Q: The target is venom peptide HsVx1 isoform X2 from Monomorium pharaonis: MKSYVYAILFLVYGLAHFATQVQGNCQWGEQIISVGSYNLLSCKLLTCHLGGITTVKECPSLTCSTDEVFVGYTNNAGSEFPDCCPQALCRKRN

The starting nanobody, numbered sequentially, is: DVQLQESGGGLVQAGGSLRLSCAASGSEPDILGFGWWRQAPGKEREFVARIKAQYALHLADSVKGRFTISIDSAENTLALQMNRLKPEDTAVYYCFASGANTYWGQGTQVTVSS

In silico complex, binder last:
Amino acid sequence: MKSYVYAILFLVYGLAHFATQVQGNCQWGEQIISVGSYNLLSCKLLTCHLGGITTVKECPSLTCSTDEVFVGYTNNAGSEFPDCCPQALCRKRN
Amino acid sequence: DVQLQESGGGLVQAGGSLRLSCAASGSEPDILGFGWWRQAPGKEREFVARIKAQYALHLADSVKGRFTISIDSAENTLALQMNRLKPEDTAVYYCFASGANTYWGQGTQVTVSS
Repeated sequence: MKSYVYAILFLVYGLAHFATQVQGNCQWGEQIISVGSYNLLSCKLLTCHLGGITTVKECPSLTCSTDEVFVGYTNNAGSEFPDCCPQALCRKRN
Repeated sequence: DVQLQESGGGLVQAGGSLRLSCAASGSEPDILGFGWWRQAPGKEREFVARIKAQYALHLADSVKGRFTISIDSAENTLALQMNRLKPEDTAVYYCFASGANTYWGQGTQVTVSS
């Protein structure tokens, strides 16, 4: 009888632990976020994946061709990632 | 760590307007959203407004139609436009930023005289 009690308690503890992980929550710093994607400020995308793994995507680096000079950026504020990413404005050298 | 700097507080007559700003700086720039809380003398802190990067807005019922919240994502700054101010809006206004952790400013005083 006592061996069954320990086995039952072990199974209940394991199932509770497994069920928590199956819910797909991610720990992000002090926050708990659910599976899904979240737009961050500065045009980045935070994703909580099943299994509790987080990733952050950033806009690509901006460069001009070697025959060009940088003159500015587009302003795409208000759009979602990646459409919010700025694009380099370039002008050819004389 | 994120540091928050509020500005724009002051004294204004009832019916007037103020624009509060909150700038974020520091080593953890990834912010999910911003918001404002306020605390009047002798009262508990109360929620005023929140905005997330996906433009999910939430304003307290007491300020809807009078206050507007916005973000400049390029500058990581938050603004609170306060119109038709009432004496009951008198409080210390605290900016907060929601990132991996929650960050608070030191507060800016808003005083609305009748």

A: Every structure and binding outcome here is computed, with no affinity measurements behind it.

Q: The first candidate is A100→S in the binder's CDR3. A100 rests against target W28 and forms a backbone hydrogen bond with target E30. Would this disrupt predicted binding?

A: Yes. The candidate ranks below the starting design, which remains the parent, and has no reliable pose. A polar hydroxyl probably suits the face of that tryptophan less well than a plain methyl.

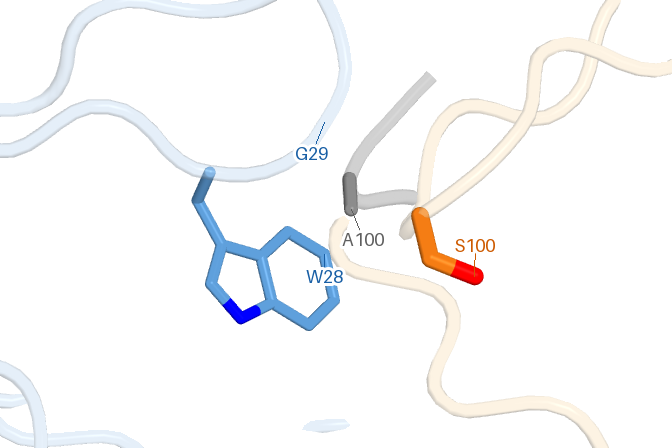
A100→S beside target W28 and G29, with the old side chain gray, the new one orange and target residues blue. Dashes in these pictures mark polar contacts in a single prediction; some don't hold up in repeat predictions, and the text doesn't count them.

Q: Next come I31→M in CDR1 and N101→F in CDR3. I31 packs against target L41 and pairs with its backbone, while N101 touches target E30. Is the prediction better, worse or a tie?

A: A tie, so the parent stays. M31 keeps the backbone bond but loses the packing, F101 still touches target E30, and binder Q54 reaches target E80. The effects may be small or may cancel.

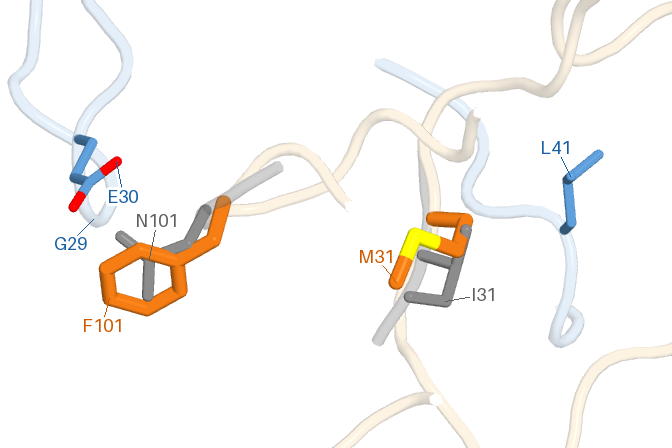
I31→M and N101→F with target G29, E30 and L41.

Q: Binder G99 hydrogen-bonds through its backbone to target Q31. Does modelled binding go up, down or stay flat after G99→L?

A: Down, with no dependable pose. Glycine fits tight spaces and allows unusual backbone angles, so leucine may crowd the target or distort CDR3.

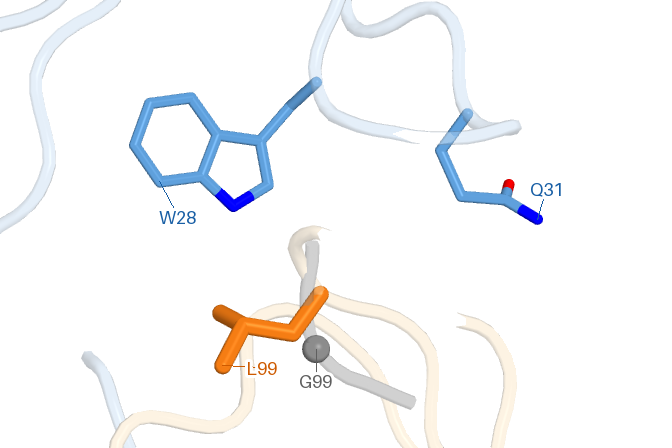
G99→L near target W28 and Q31.

Q: P29 in CDR1 only grazes target K44. Tell me if P29→T compromises predicted binding.

A: No, it is about level, and the parent is kept. The T29 backbone and binder D30 both gain hydrogen bonds to target S42, and binder Q54 touches target E80. These additions bring no clear advantage.

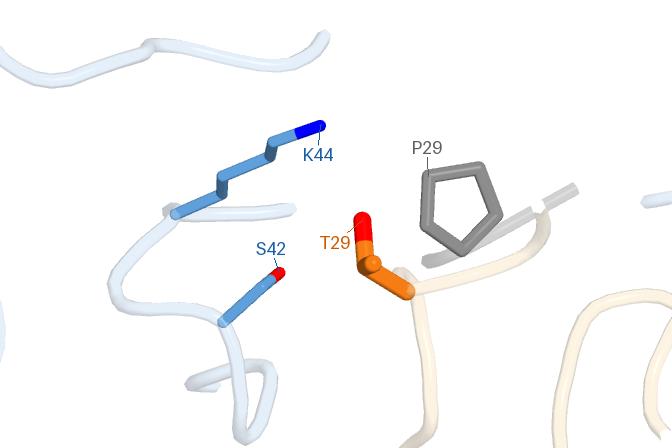
P29→T near target S42 and K44.

Q: Binder D30 packs against target L40 and forms a salt bridge with K44, while binder L32 lies against target Y38 and L40. Would D30→V with L32→I disrupt modelled binding?

A: Yes, and the pose becomes uncertain. Valine cannot form the salt bridge, and isoleucine branches closer to the backbone, which may spoil the hydrophobic fit. Either could be responsible.

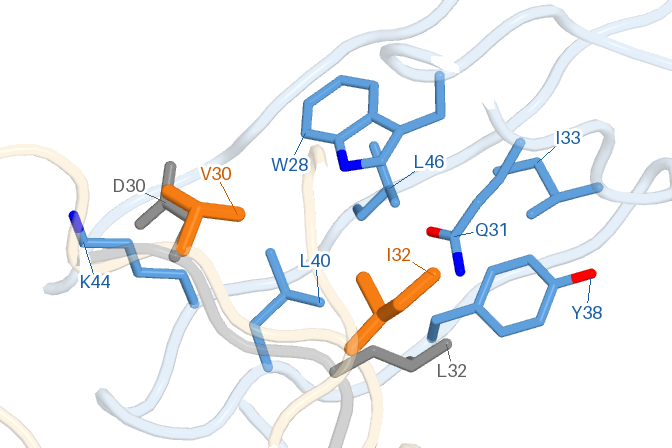
D30→V and L32→I amid target residues including Y38, L40 and K44.

Q: Binder S98 and G99 both hydrogen-bond to target Q31. How would you tag the prediction for S98→R with G99→W: better, worse or tie?

A: Worse, with no convincing placement on the target. Two bulky residues probably overfill a close approach, though their effects cannot be separated.

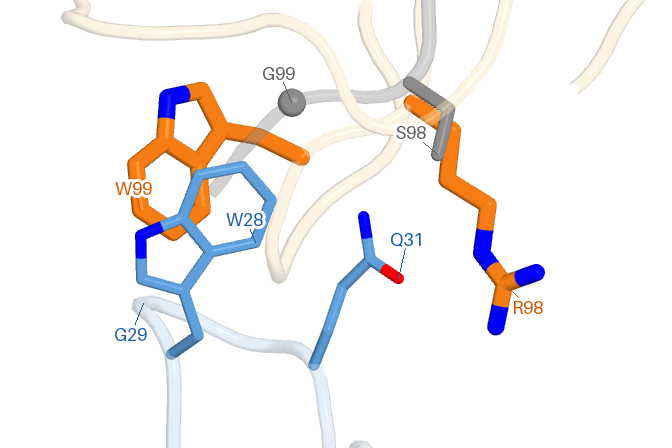
S98→R and G99→W laid onto the parent's pose, near target W28, G29 and Q31.

Q: Now L32→K and G99→N alter the binder's contact with target Y38 and L40 and its backbone bond to target Q31. Is predicted binding up, down or flat?

A: Down, again without a trustworthy pose. Lysine brings charge to a hydrophobic patch, and even asparagine may be too much at the glycine position.

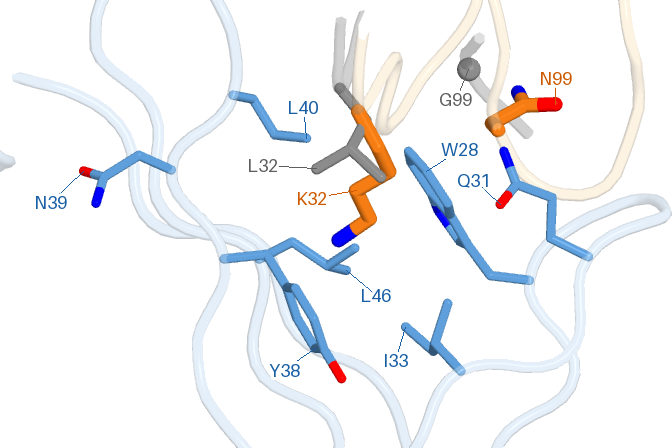
L32→K and G99→N amid target residues including Q31, Y38 and L40.

Q: Take I31→V, at the contact with target L41, together with A100→Y, at the contact with target W28 and E30. Does this compromise predicted binding?

A: It doesn't; it strengthens it, and this candidate becomes the parent. V31 preserves both interactions with target L41. Y100 keeps the backbone bond and covers target G29 as well as W28.

Binder P29 and D30 gain hydrogen bonds to target S42, and binder L32 reaches target Q31. Meanwhile binder D30 leaves target L40, Q54 leaves target N39, and S98 loses its bond to target Q31. The broad aromatic ring is a plausible source of the gain, but the two mutations are not separated here.

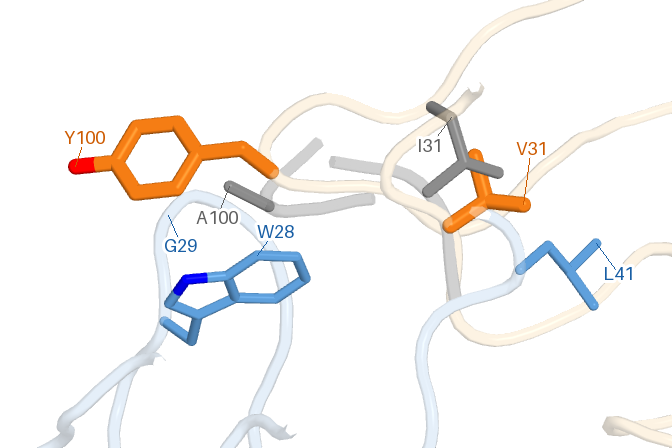
I31→V and A100→Y with target W28, G29 and L41.

Q: Binder Y100 now lies over target W28 and G29 and bonds to the E30 backbone. Would Y100→E disrupt predicted binding?

A: Yes, so tyrosine stays. E100 retains those contacts and binder N101 packs against target E30, but binder P29 loses its bond to target S42 and L32 loses target Q31. Glutamate probably covers the tryptophan poorly, and it puts negative charge near the target's acidic E30.

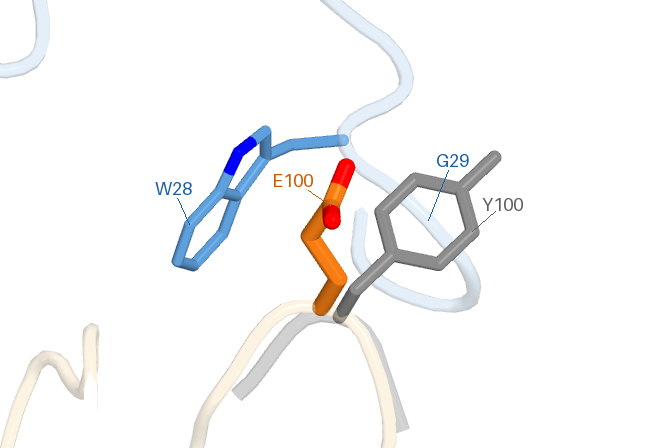
Y100→E near target W28 and G29, with the parent laid onto the new pose.

Q: Binder P29 pairs with the backbone of target S42, and G99 bonds to target Q31. Is P29→L with G99→R predicted to be better, worse or a tie?

A: Much worse, with no credible pose. Replacing G99 is the likelier cause, since leucine there hurts on its own, but L29 may contribute.

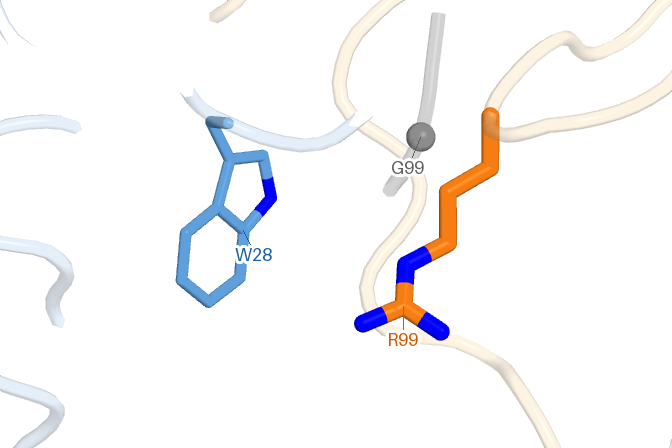
G99→R beside target W28.

Q: Binder D30 now hydrogen-bonds to target S42 and both packs and forms a salt bridge with K44. G99 still bonds to target Q31. Up, down or flat for modelled binding after D30→N and G99→W?

A: Far down, and the pose is unresolved. Asparagine keeps aspartate's shape but drops its charge, while tryptophan adds bulk where space seems scarce. Both could matter.

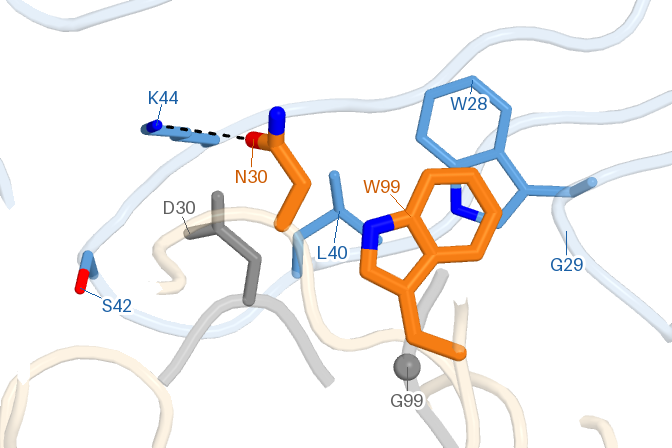
D30→N and G99→W with target W28, G29, L40, S42 and K44.

Q: Binder S98 now just brushes target Q31, while Y100 covers target W28 and G29. Tell me if S98→N with Y100→F compromises predicted binding.

A: No, it looks intact, and the parent stands. N98 packs against and hydrogen-bonds to target Q31, and F100 reproduces the tyrosine's contacts. This suggests that the ring matters more than its hydroxyl.

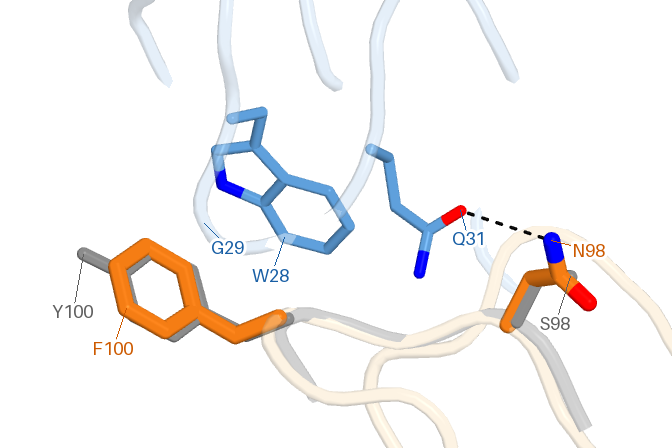
S98→N and Y100→F with target W28, G29 and Q31.

Q: Would D30→R with S98→K disrupt modelled binding? The aspartate engages target S42 and K44, and the serine hardly meets target Q31.

A: Yes, severely, leaving no reliable pose. Arginine replaces attraction to target K44 with likely repulsion, although the long, charged K98 may also be at fault.

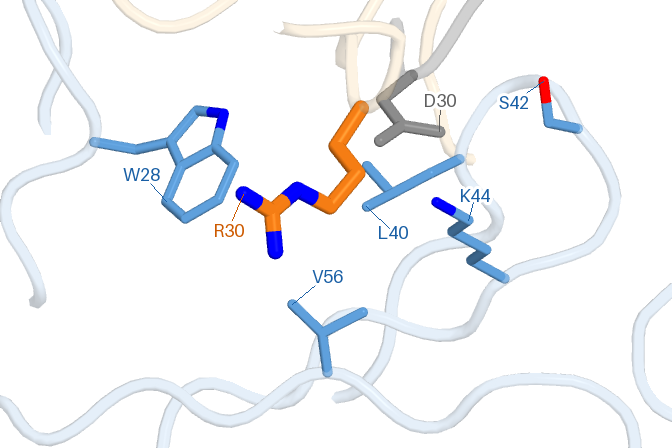
D30→R amid target residues including L40, S42 and K44.

Q: F34 in CDR1 sits against target L41. What is the predicted tag for F34→W: better, worse or tie?

A: Better, making this the new parent. W34 keeps the contact, framework residue I71 now also packs against target L41, and Y55 in CDR2 meets target G78. The larger ring probably fills the space around the leucine more snugly.

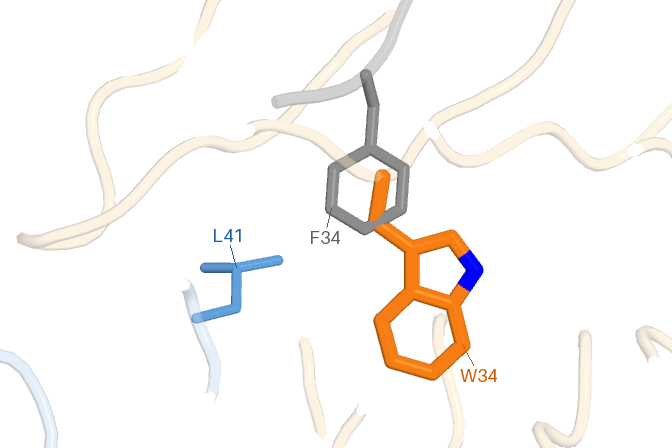
F34→W beside target L41.

Q: T102 in CDR3 hydrogen-bonds to target E30 through both its backbone and its side chain. Is computed binding up, down or flat after T102→V?

A: Down, so threonine stays. V102 keeps only the backbone bond. The two residues are similar in shape, so swapping a hydroxyl for a methyl beside the glutamate is the likely cost.

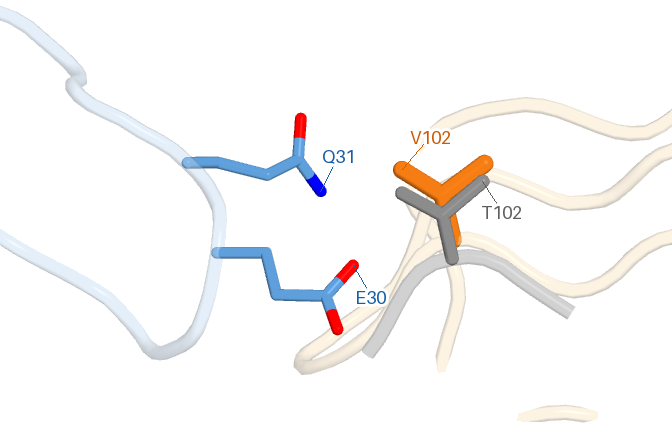
T102→V near target E30 and Q31.

Q: Binder V31 packs against target L41 and pairs with its backbone. Does V31→F compromise predicted binding?

A: No, it improves it, and F31 is carried forward. Both interactions persist, while binder E28 trades packing against target S42 for a salt bridge with K44. The ring may cover target L41 more fully, and the added charge pair may help.

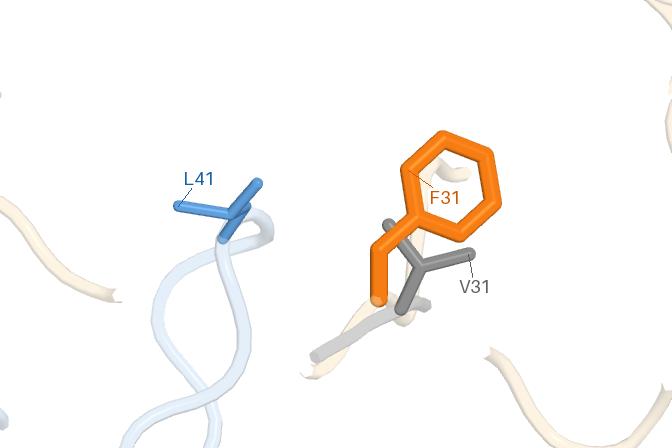
V31→F beside target L41.

Q: Binder N101 leans on target E30. Would N101→Y disrupt predicted binding?

A: No, it looks undisturbed, and the parent is unchanged. Y101 makes the same contact, so the extra bulk apparently finds little to use.

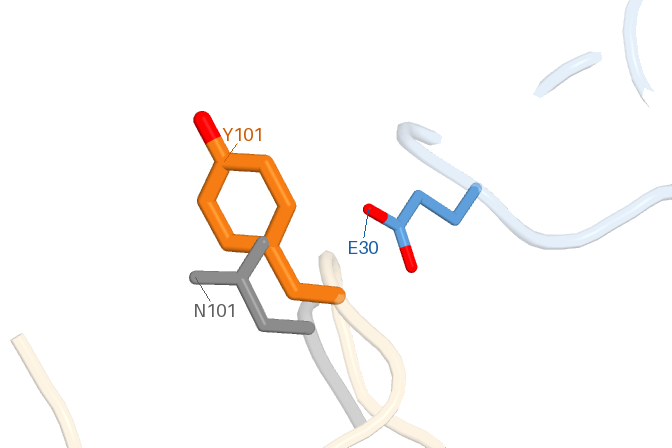
N101→Y beside target E30.

Q: Now combine N101→Y, at that contact with target E30, with P29→T, where the proline pairs with the backbone of target S42. Is the prediction better, worse or a tie?

A: A tie, so neither is kept. T29 retains the pairing and adds another bond to target S42, and Y101 still touches target E30. Binder T102 loses its side-chain bond to that glutamate, which may offset any gain.

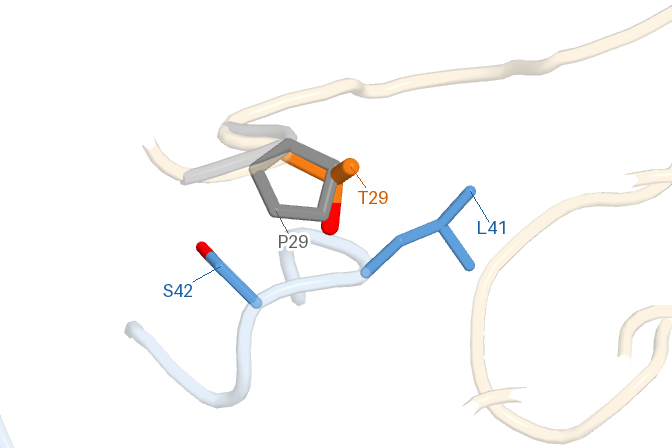
P29→T near target L41 and S42.

Q: Binder S98 has only a glancing contact with target Q31. Up, down or flat for predicted binding after S98→D?

A: Flat, and serine stays. D98 is just as peripheral. Binder T102 again loses its side-chain bond to target E30, so that bond alone may not explain why valine fares worse there.

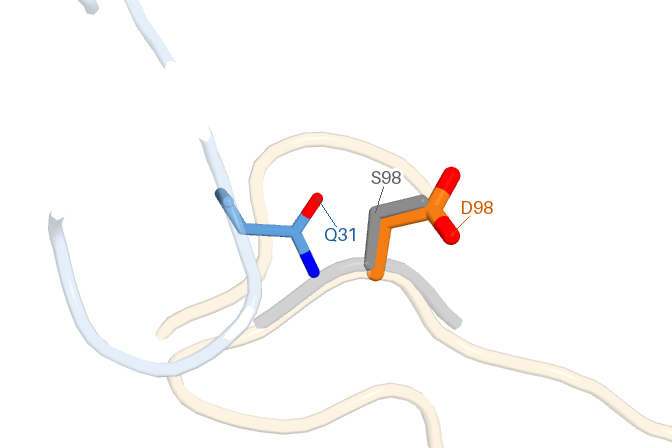
S98→D near target Q31.

Q: Which design comes out best overall?

A: The one carrying I31→F, F34→W and A100→Y. Its predicted binding is far better than that of the start, with moderate confidence in the modelled interface. Its sequence is: DVQLQESGGGLVQAGGSLRLSCAASGSEPDFLGWGWWRQAPGKEREFVARIKAQYALHLADSVKGRFTISIDSAENTLALQMNRLKPEDTAVYYCFASGYNTYWGQGTQVTVSS

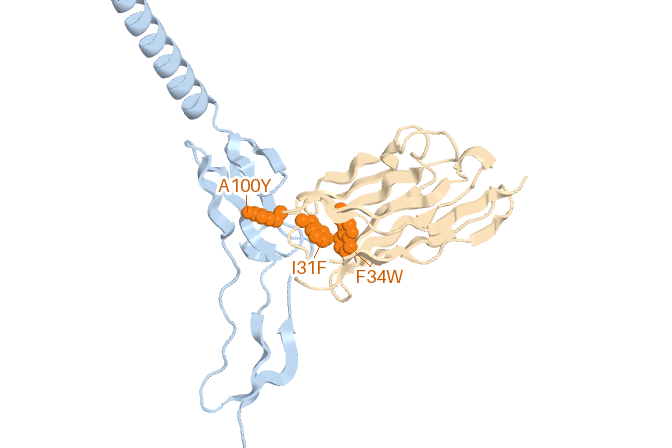
The final complex, with the target pale blue, the binder pale orange and the side chains that differ from the start as orange spheres.

Q: What does this target want from a binder?

A: The predictions favor aromatic packing at two sites. Binder F31 and W34, helped by I71, surround target L41, while tyrosine or probably phenylalanine at binder position 100 covers target W28 and G29. Binder L32 supplies further packing against target W28, Q31, Y38 and L40.

They also favor keeping the polar anchors: acidic binder E28 and D30 facing target K44, T102 beside target E30 and Q31, and backbone bonds from binder positions 29, 31, 99 and 100. Positions 29, 98 and 101 tolerate some substitutions without a clear gain.

Avoid replacing G99, putting serine or glutamate at position 100, or putting valine at 102. Removing the charge of D30 or changing L32 also looks risky, although those mutations appear only in pairs.